A minibinder against the bacterial toxin CcdB

CcdB is a bacterial toxin that poisons DNA gyrase. The site addressed here combines strands and loops with a hydrophobic helix near its C-terminus. The binder has 82 residues. All structures and binding outcomes below are computed predictions, not experimental measurements.

Target sequence: MARFDVYRNEHAASSKRFPYLLSVQSELLEDLRTCVVIPLGKAATVSGKPMEKLMPAVTLDGDTWVMYTPELAAVPVAILRKRVGNLQDQRHAILGAIDFLFSGI

Starting binder: SEDFFEGDFFFRFEFDEDGNIKKIIVMPREKFEKGENYKIFILPSPEIGLFHLAYMKDGELKVLELPLEEAIEKAKEILEKN

This is the structural model for those sequences.
Amino acid sequence: MARFDVYRNEHAASSKRFPYLLSVQSELLEDLRTCVVIPLGKAATVSGKPMEKLMPAVTLDGDTWVMYTPELAAVPVAILRKRVGNLQDQRHAILGAIDFLFSGI
Amino acid sequence: SEDFFEGDFFFRFEFDEDGNIKKIIVMPREKFEKGENYKIFILPSPEIGLFHLAYMKDGELKVLELPLEEAIEKAKEILEKN
Repeated sequence: MARFDVYRNEHAASSKRFPYLLSVQSELLEDLRTCVVIPLGKAATVSGKPMEKLMPAVTLDGDTWVMYTPELAAVPVAILRKRVGNLQDQRHAILGAIDFLFSGI
Repeated sequence: SEDFFEGDFFFRFEFDEDGNIKKIIVMPREKFEKGENYKIFILPSPEIGLFHLAYMKDGELKVLELPLEEAIEKAKEILEKN
């Protein structure tokens, strides 16, 4: 597991709304039992500039997805089975959203 | 969710459908009242009685695994240093 790996969401209750989970936790010094993830979903609302920073669009295999940053959660590592990509190349937008969630405005 | 103030801190407890804690947000009361966004998250762990305290330090997301009461006290300690 590497930072910014993307996994298919295999939790039936949420997988339609959030097909993918983005790992945002450093692999160093981390308990391998759980991982902090941010769900990826399609846009459902019109966004302004602050929403664009908090909930940025990312590209996964040519498709556009929205980070649902306020929905961050810790999930068991055991459910993160099917890795579909890595978003390291988009880390500035991802880290900017995380920083905004914790300390922005 | 359940929102309240305790001393110098604002707390938001979010619960799942079964009434278990889904997420706790902790902020300095002063920053919450000013509309500023500076917070720490406490997230459940699959280990019974343990939680993940998630916070930013030096631009990195840090996570500690602690019992709930210790996670809350640690969150307050981290927020007071800033």

In the starting model, binder Phe41, Met56 and Leu61 gather around target Phe102, while binder Asn37 and Lys39 hydrogen-bond to the nearby target backbone. Binder His52 hydrogen-bonds to target Thr34, and binder Glu47 pairs with target Arg33. Every swap is in the binder, and each variant is built on and compared with the best design so far.

(1) F41L/L43P is inferior by the score. Beforehand, these binder strand residues cover hydrophobic surface: Phe41 lies against target Leu72, Leu101 and Phe102, and Leu43 against target Ala73. The variant has no reliable placement. Proline lacks a backbone NH and may disturb the strand, but the swaps are not separated.

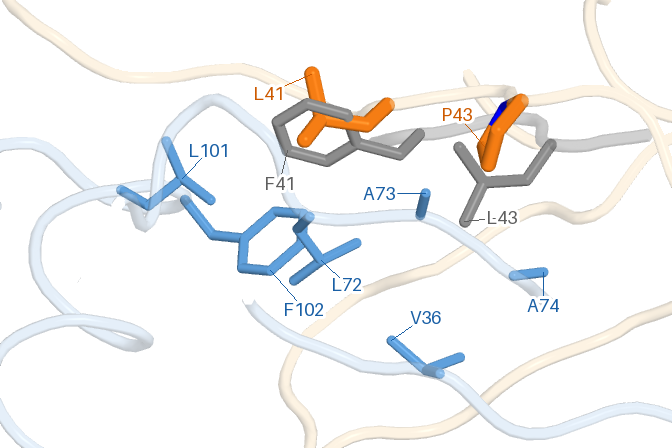
F41L/L43P near target Leu72, Ala73, Leu101 and Phe102, with old side chains gray, new ones orange and target residues blue. These views use one predicted model apiece and draw its polar contacts as dashes; some don't hold up in repeat predictions, and the text doesn't count them.

(2) With K22G/K23Q, computed binding goes down. On their strand, binder Lys22 grazes target Glu71 and binder Lys23 hydrogen-bonds to the backbone of target Pro70. The new binding mode is uncertain. Removing positive charge near a glutamate, or loosening the strand with glycine, could be responsible.

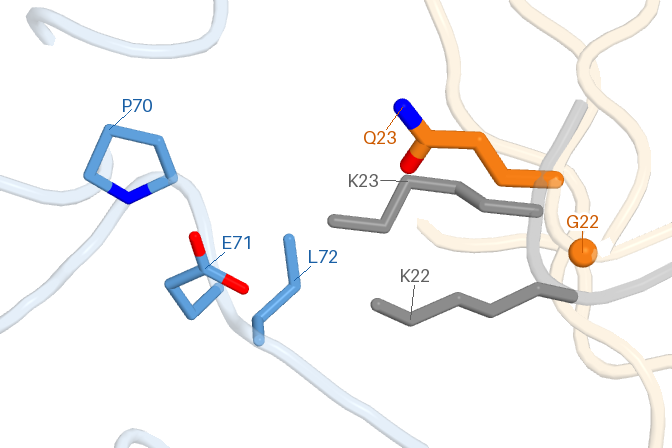
K22G/K23Q beside target Pro70, Glu71 and Leu72.

(3) N37T/F41L is predicted to be tolerated, scoring about the same, and is not retained. Binder loop residue Asn37 originally hydrogen-bonds to the backbone of target Phe100, Leu101 and Gly104. Both swaps shorten interface side chains, but without a dependable model of the complex, contacts cannot explain the tie.

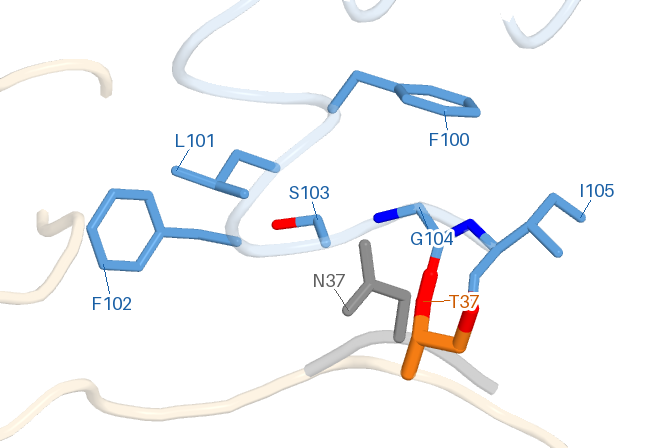
N37T near target Phe100, Leu101 and Gly104.

(4) H52M/Y55V leaves computed binding essentially unchanged and is set aside. Methionine at binder strand position 52 gives up the hydrogen bond to target Thr34, but packs against both that residue and target Ala74. Binder Glu65 gains a hydrogen bond to the same threonine, perhaps compensating. Binder position 55 only brushes target Phe102 with either side chain.

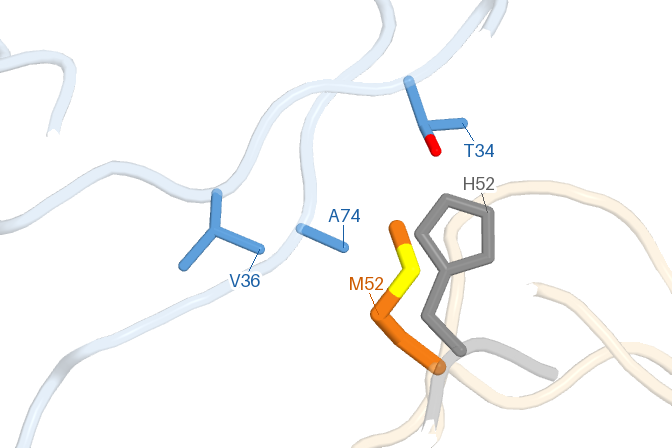
H52M with target Thr34, Val36 and Ala74.

(5) F41L/S45P gives a large predicted gain and becomes the best design so far. Binder Leu41 keeps target Phe102 but leaves target Leu72 and Leu101. Binder loop position 45, formerly just reaching target Thr34, has no stable contact, yet its neighbor Pro46 now meets target Ala74 and Val75. Proline may stiffen the loop in a useful shape. The earlier F41L variants show no gain, which hints at S45P without isolating it.

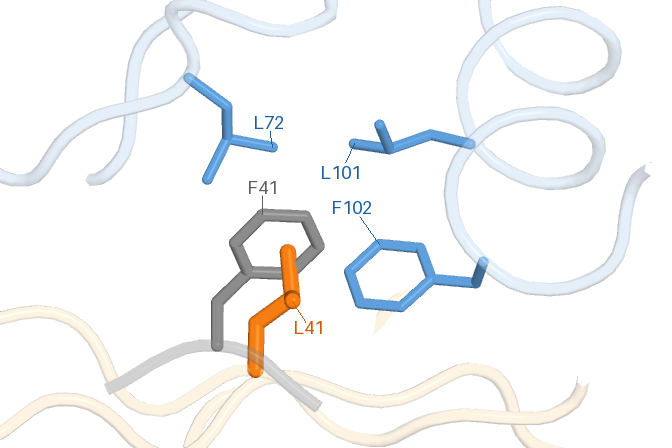
F41L beside target Leu72, Leu101 and Phe102.

(6) H52T is superior by the score and is carried forward. Like histidine, binder Thr52 hydrogen-bonds to target Thr34 and contacts target Ala74, but it does so with less bulk and a branched side chain suited to strands. This may let the surfaces settle together: binder Leu43 reaches target Ala74, binder Glu65 reaches target Leu32, and binder Lys22 forms a salt bridge with target Glu71. Binder Pro46 loses the contacts it had just gained.

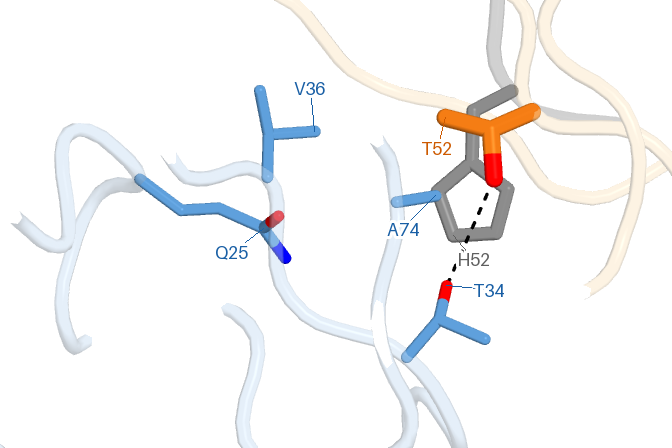
H52T among target Gln25, Thr34, Val36 and Ala74.

(7) L50I/K81S brings a predicted loss. Binder position 50 is in a loop and position 81 in a helix, and neither contacts the target consistently before or after. The interface offers no explanation.

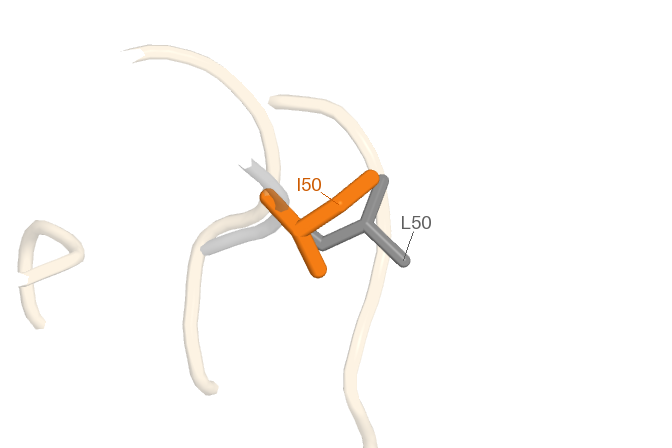
L50I, with no target residue close enough to be drawn.

(8) E60L/E65D is predicted to be severely damaging. Both swaps lie on one binder strand. Leucine cannot keep the salt bridge from binder Glu60 to target Arg3. Binder Asp65 still hydrogen-bonds to target Thr34, but loses glutamate's bonds to the backbone of target Arg33 and Thr34 and its packing against target Leu32. Lost charge pairing and shorter reach are both plausible causes.

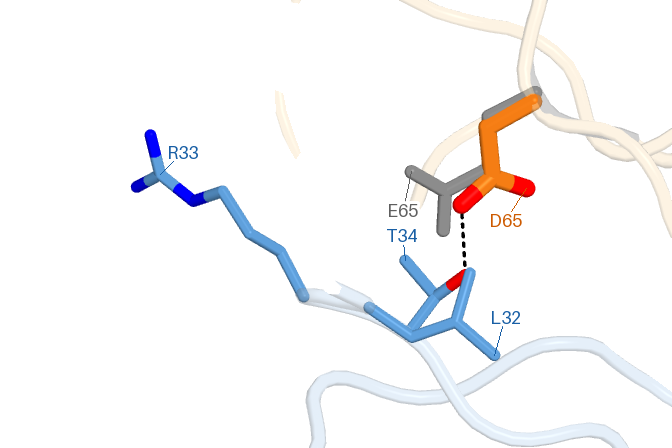
E65D facing target Leu32, Arg33 and Thr34.

(9) Computed binding goes down sharply with N37D/L43M. Binder Asp37 stays against target Ser103 and Gly104 but loses the hydrogen bond to the latter's backbone. Unlike asparagine, an aspartate side chain cannot donate to a carbonyl, which may matter here. Binder Met43 keeps target Leu72 and Ala73 but loses Ala74, so either swap could contribute.

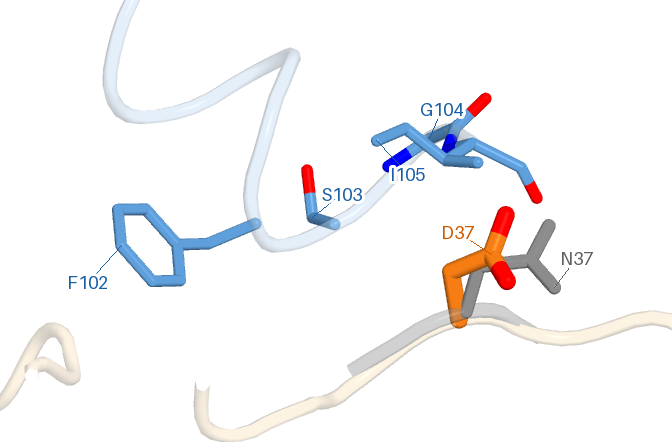
N37D near target Phe102, Ser103 and Gly104.

(10) L50I alone is inferior by the score. The binder's new isoleucine only skims target Arg33, where leucine had no lasting contact. This does not account for the decline, though branching near the backbone might affect the loop's shape.

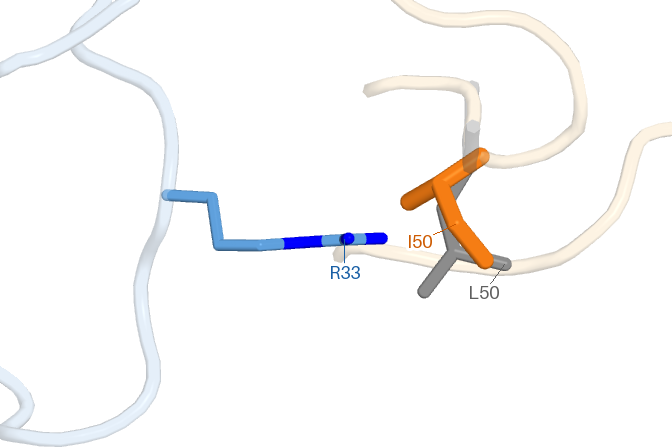
L50I near target Arg33.

(11) Y38W/A54F produces a large predicted loss. Binder loop position 38 remains marginal to the interface. On the binder sheet, Phe54 extends alanine's contact with target Phe102 to target Val36 and Leu72. However, binder Lys39 loses its backbone hydrogen bond to target Phe102, and the bridge from binder Glu60 to target Arg3 breaks. The added bulk may wedge the partners apart despite the extra packing.

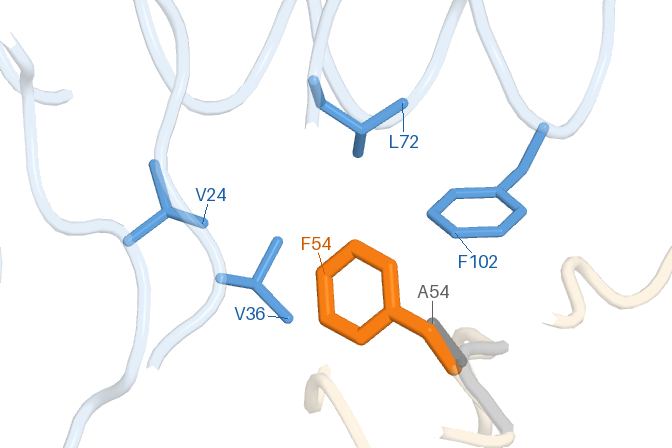
A54F among target Val24, Val36, Leu72 and Phe102.

(12) K39L/V63M is predicted to be damaging. In the binder loop, Leu39 preserves the backbone pairing with target Phe102 but lacks lysine's hydrogen bond to the backbone of target Leu101. On the binder strand, Met63 retains valine's contacts with target Gln25 and Val36 but not Leu29. Binder Thr52 also loses its bond to target Thr34, so the cost may be spread across the interface.

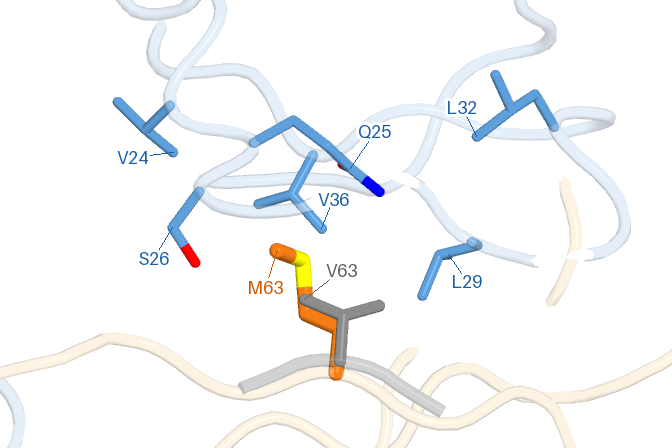
V63M near target Gln25, Leu29 and Val36.

(13) T52W/A54Y is far inferior by the score. The small binder residues it replaces sit directly against the target, Thr52 at target Thr34 and Ala74, and Ala54 at target Phe102. No convincing complex emerges, possibly because two aromatic rings overfill this space.

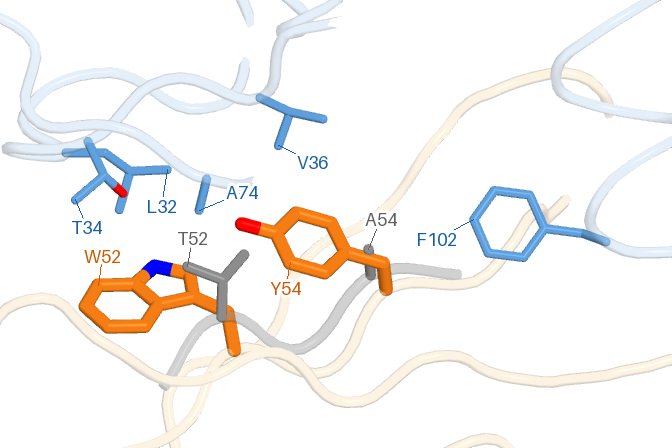
T52W/A54Y with target Thr34, Val36, Ala74 and Phe102.

(14) For L41M/L43Q, computed binding goes down steeply. Binder Leu41 had rested on target Phe102, and binder Leu43 on target Leu72, Ala73 and Ala74. The variant cannot be positioned with confidence. A polar glutamine probably suits this nonpolar patch poorly, although the flexible methionine may share the blame.

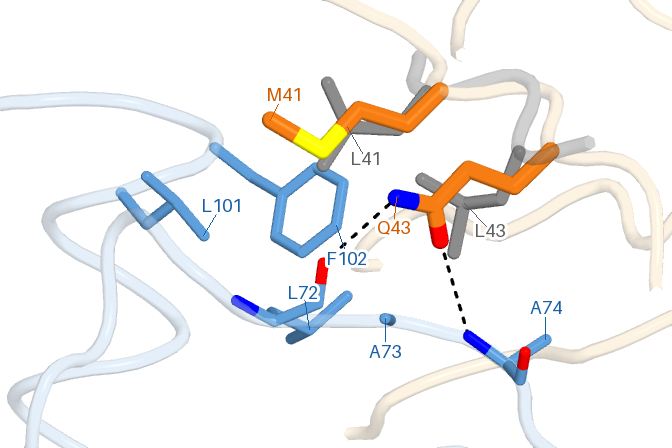
L41M/L43Q near target Leu72, Ala73, Ala74 and Phe102.

(15) T52A results in a predicted loss. Binder Ala52 has no hydroxyl for target Thr34 and scarcely reaches it or target Ala74. The salt bridge from binder Lys22 to target Glu71 also disappears. Together with H52T, this suggests that smallness alone is insufficient, and that threonine's hydrogen bond and modest packing are useful.

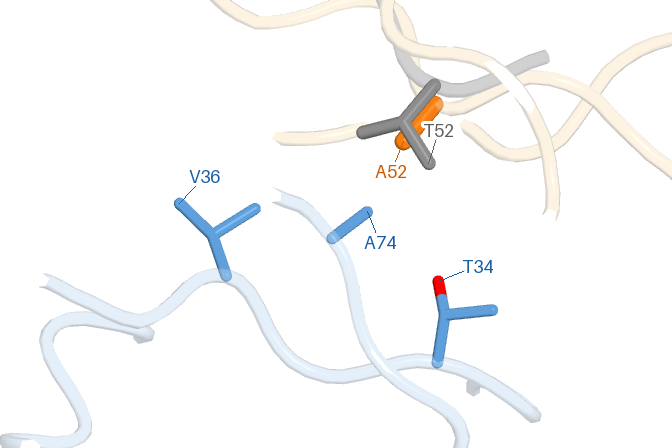
T52A opposite target Thr34, Val36 and Ala74.

(16) K39P/L41V is predicted to be highly damaging. Binder Pro39 packs against target Phe102 and Ile105, but the hydrogen bonds to the backbone of target Leu101 and Phe102 are gone. Binder Val41 still contacts target Phe102. Proline has neither a backbone NH nor lysine's amine, making it the likelier cause, though it is not tested alone.

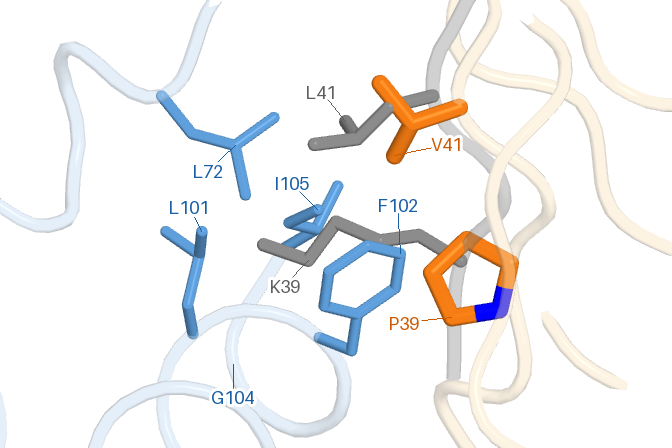
K39P/L41V beside target Leu101, Phe102 and Ile105.

(17) With M56I/E65F, computed binding goes down. Binder strand position 56 keeps its contact with target Phe102. Binder Phe65 lies against target Leu29, Leu32 and Thr34, but forfeits glutamate's hydrogen bonds, and binder Thr52 loses its own to target Thr34. Hydrophobic contact seems a poor substitute for polar pairing here.

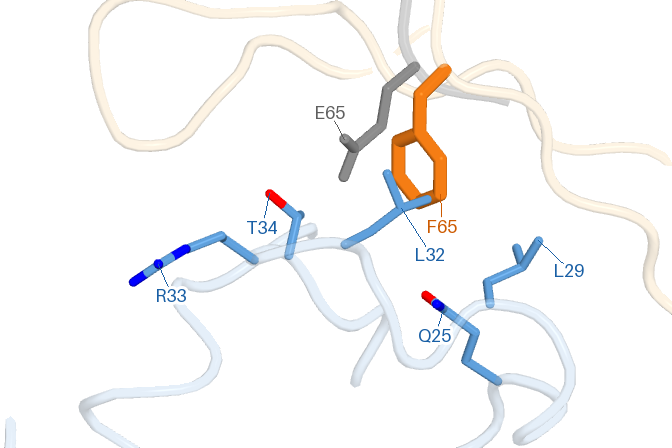
E65F near target Leu29, Leu32, Arg33 and Thr34.

(18) L61Y/E65D incurs a large predicted loss. Binder Leu61 had fitted against target Val24 and Phe102, with binder Glu65 bonded to target Arg33 and Thr34. The resulting arrangement is unreliable. Tyrosine may crowd the hydrophobic site, and aspartate may again be too short.

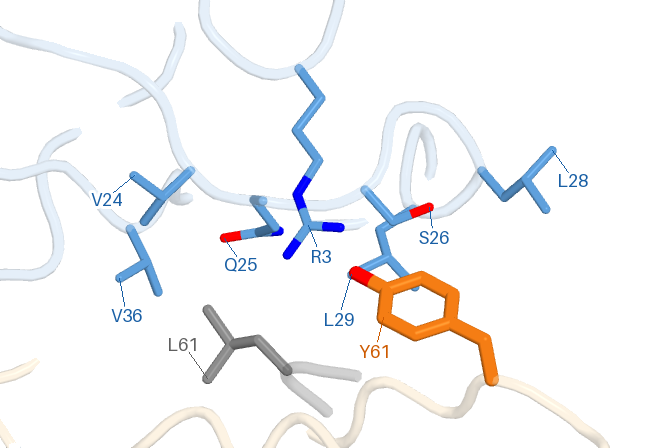
L61Y laid onto the earlier design's pose, near target Val24, Gln25 and Val36.

(19) P44N/L50I is predicted to be strongly advantageous and is adopted. Binder Pro44, at the end of a strand, had grazed target Ala74. Its replacement has no persistent contact, and binder Ile50 only skims target Arg33. However, binder Pro45 now packs against target Thr34 and Ala74, and binder Asn37 gains a bond to the backbone of target Leu101, while the bridge from binder Lys22 to target Glu71 is lost. Since L50I alone is unfavorable, the gain depends on P44N, by itself or in combination. Removing one of three consecutive prolines may let the loop seat better.

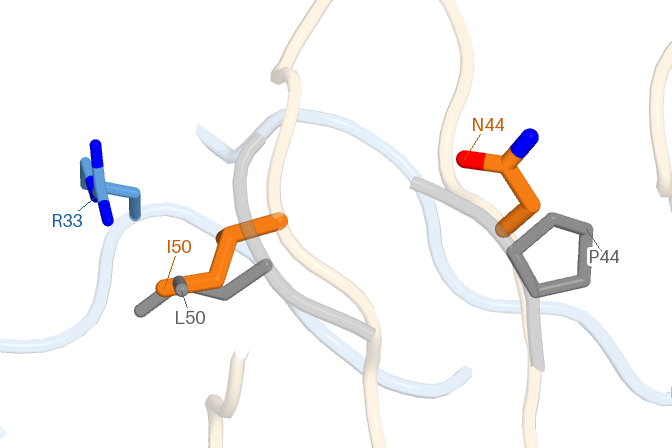
P44N/L50I with target Arg33.

The best design overall is variant 19, which carries F41L/P44N/S45P/L50I/H52T. It is far superior to the start by the score, and its interface is modelled with confidence.

Final binder: SEDFFEGDFFFRFEFDEDGNIKKIIVMPREKFEKGENYKILILNPPEIGIFTLAYMKDGELKVLELPLEEAIEKAKEILEKN

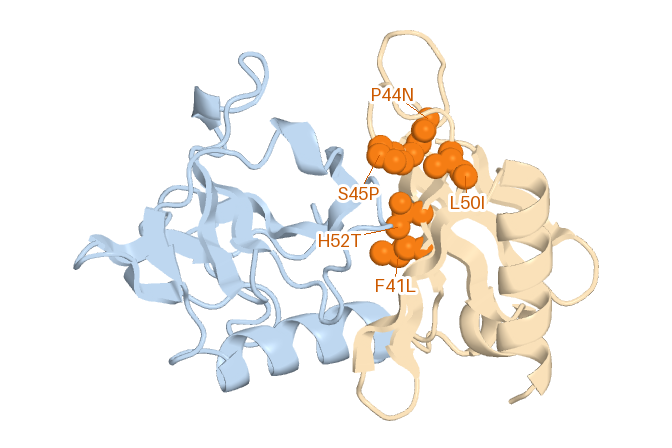
The final complex, with the target pale blue, the binder pale orange and side chains that differ from the start as orange spheres.

The predictions favor a compact hydrophobic surface around target Phe102, supplied by binder Leu41, Ala54, Met56 and Leu61. Beside it, binder Leu43 covers target Ala73 and Ala74, and binder Val63 meets target Gln25 and Val36. They also favor a small hydrogen-bonding residue at binder position 52, with threonine the best tried, and a loop in which binder Pro45, Pro46 and Ile48 lie over target Thr34, Ala74 and Pro76.

Around this packing, the favored design makes specific polar contacts. Binder Asn37 and Lys39 donate hydrogen bonds to the target backbone at the helix end, and binder Lys23 to that of target Pro70. Binder Glu60 pairs with target Arg3, and binder Glu65 has the length to reach the backbone of target Arg33 and Thr34. The predictions argue against large aromatics at binder positions 52, 54 and 61, proline at 39 or 43, glutamine at 43, and trading these polar contacts for hydrophobic ones. Most of these cautions come from paired swaps, so the blame on any single residue remains an inference.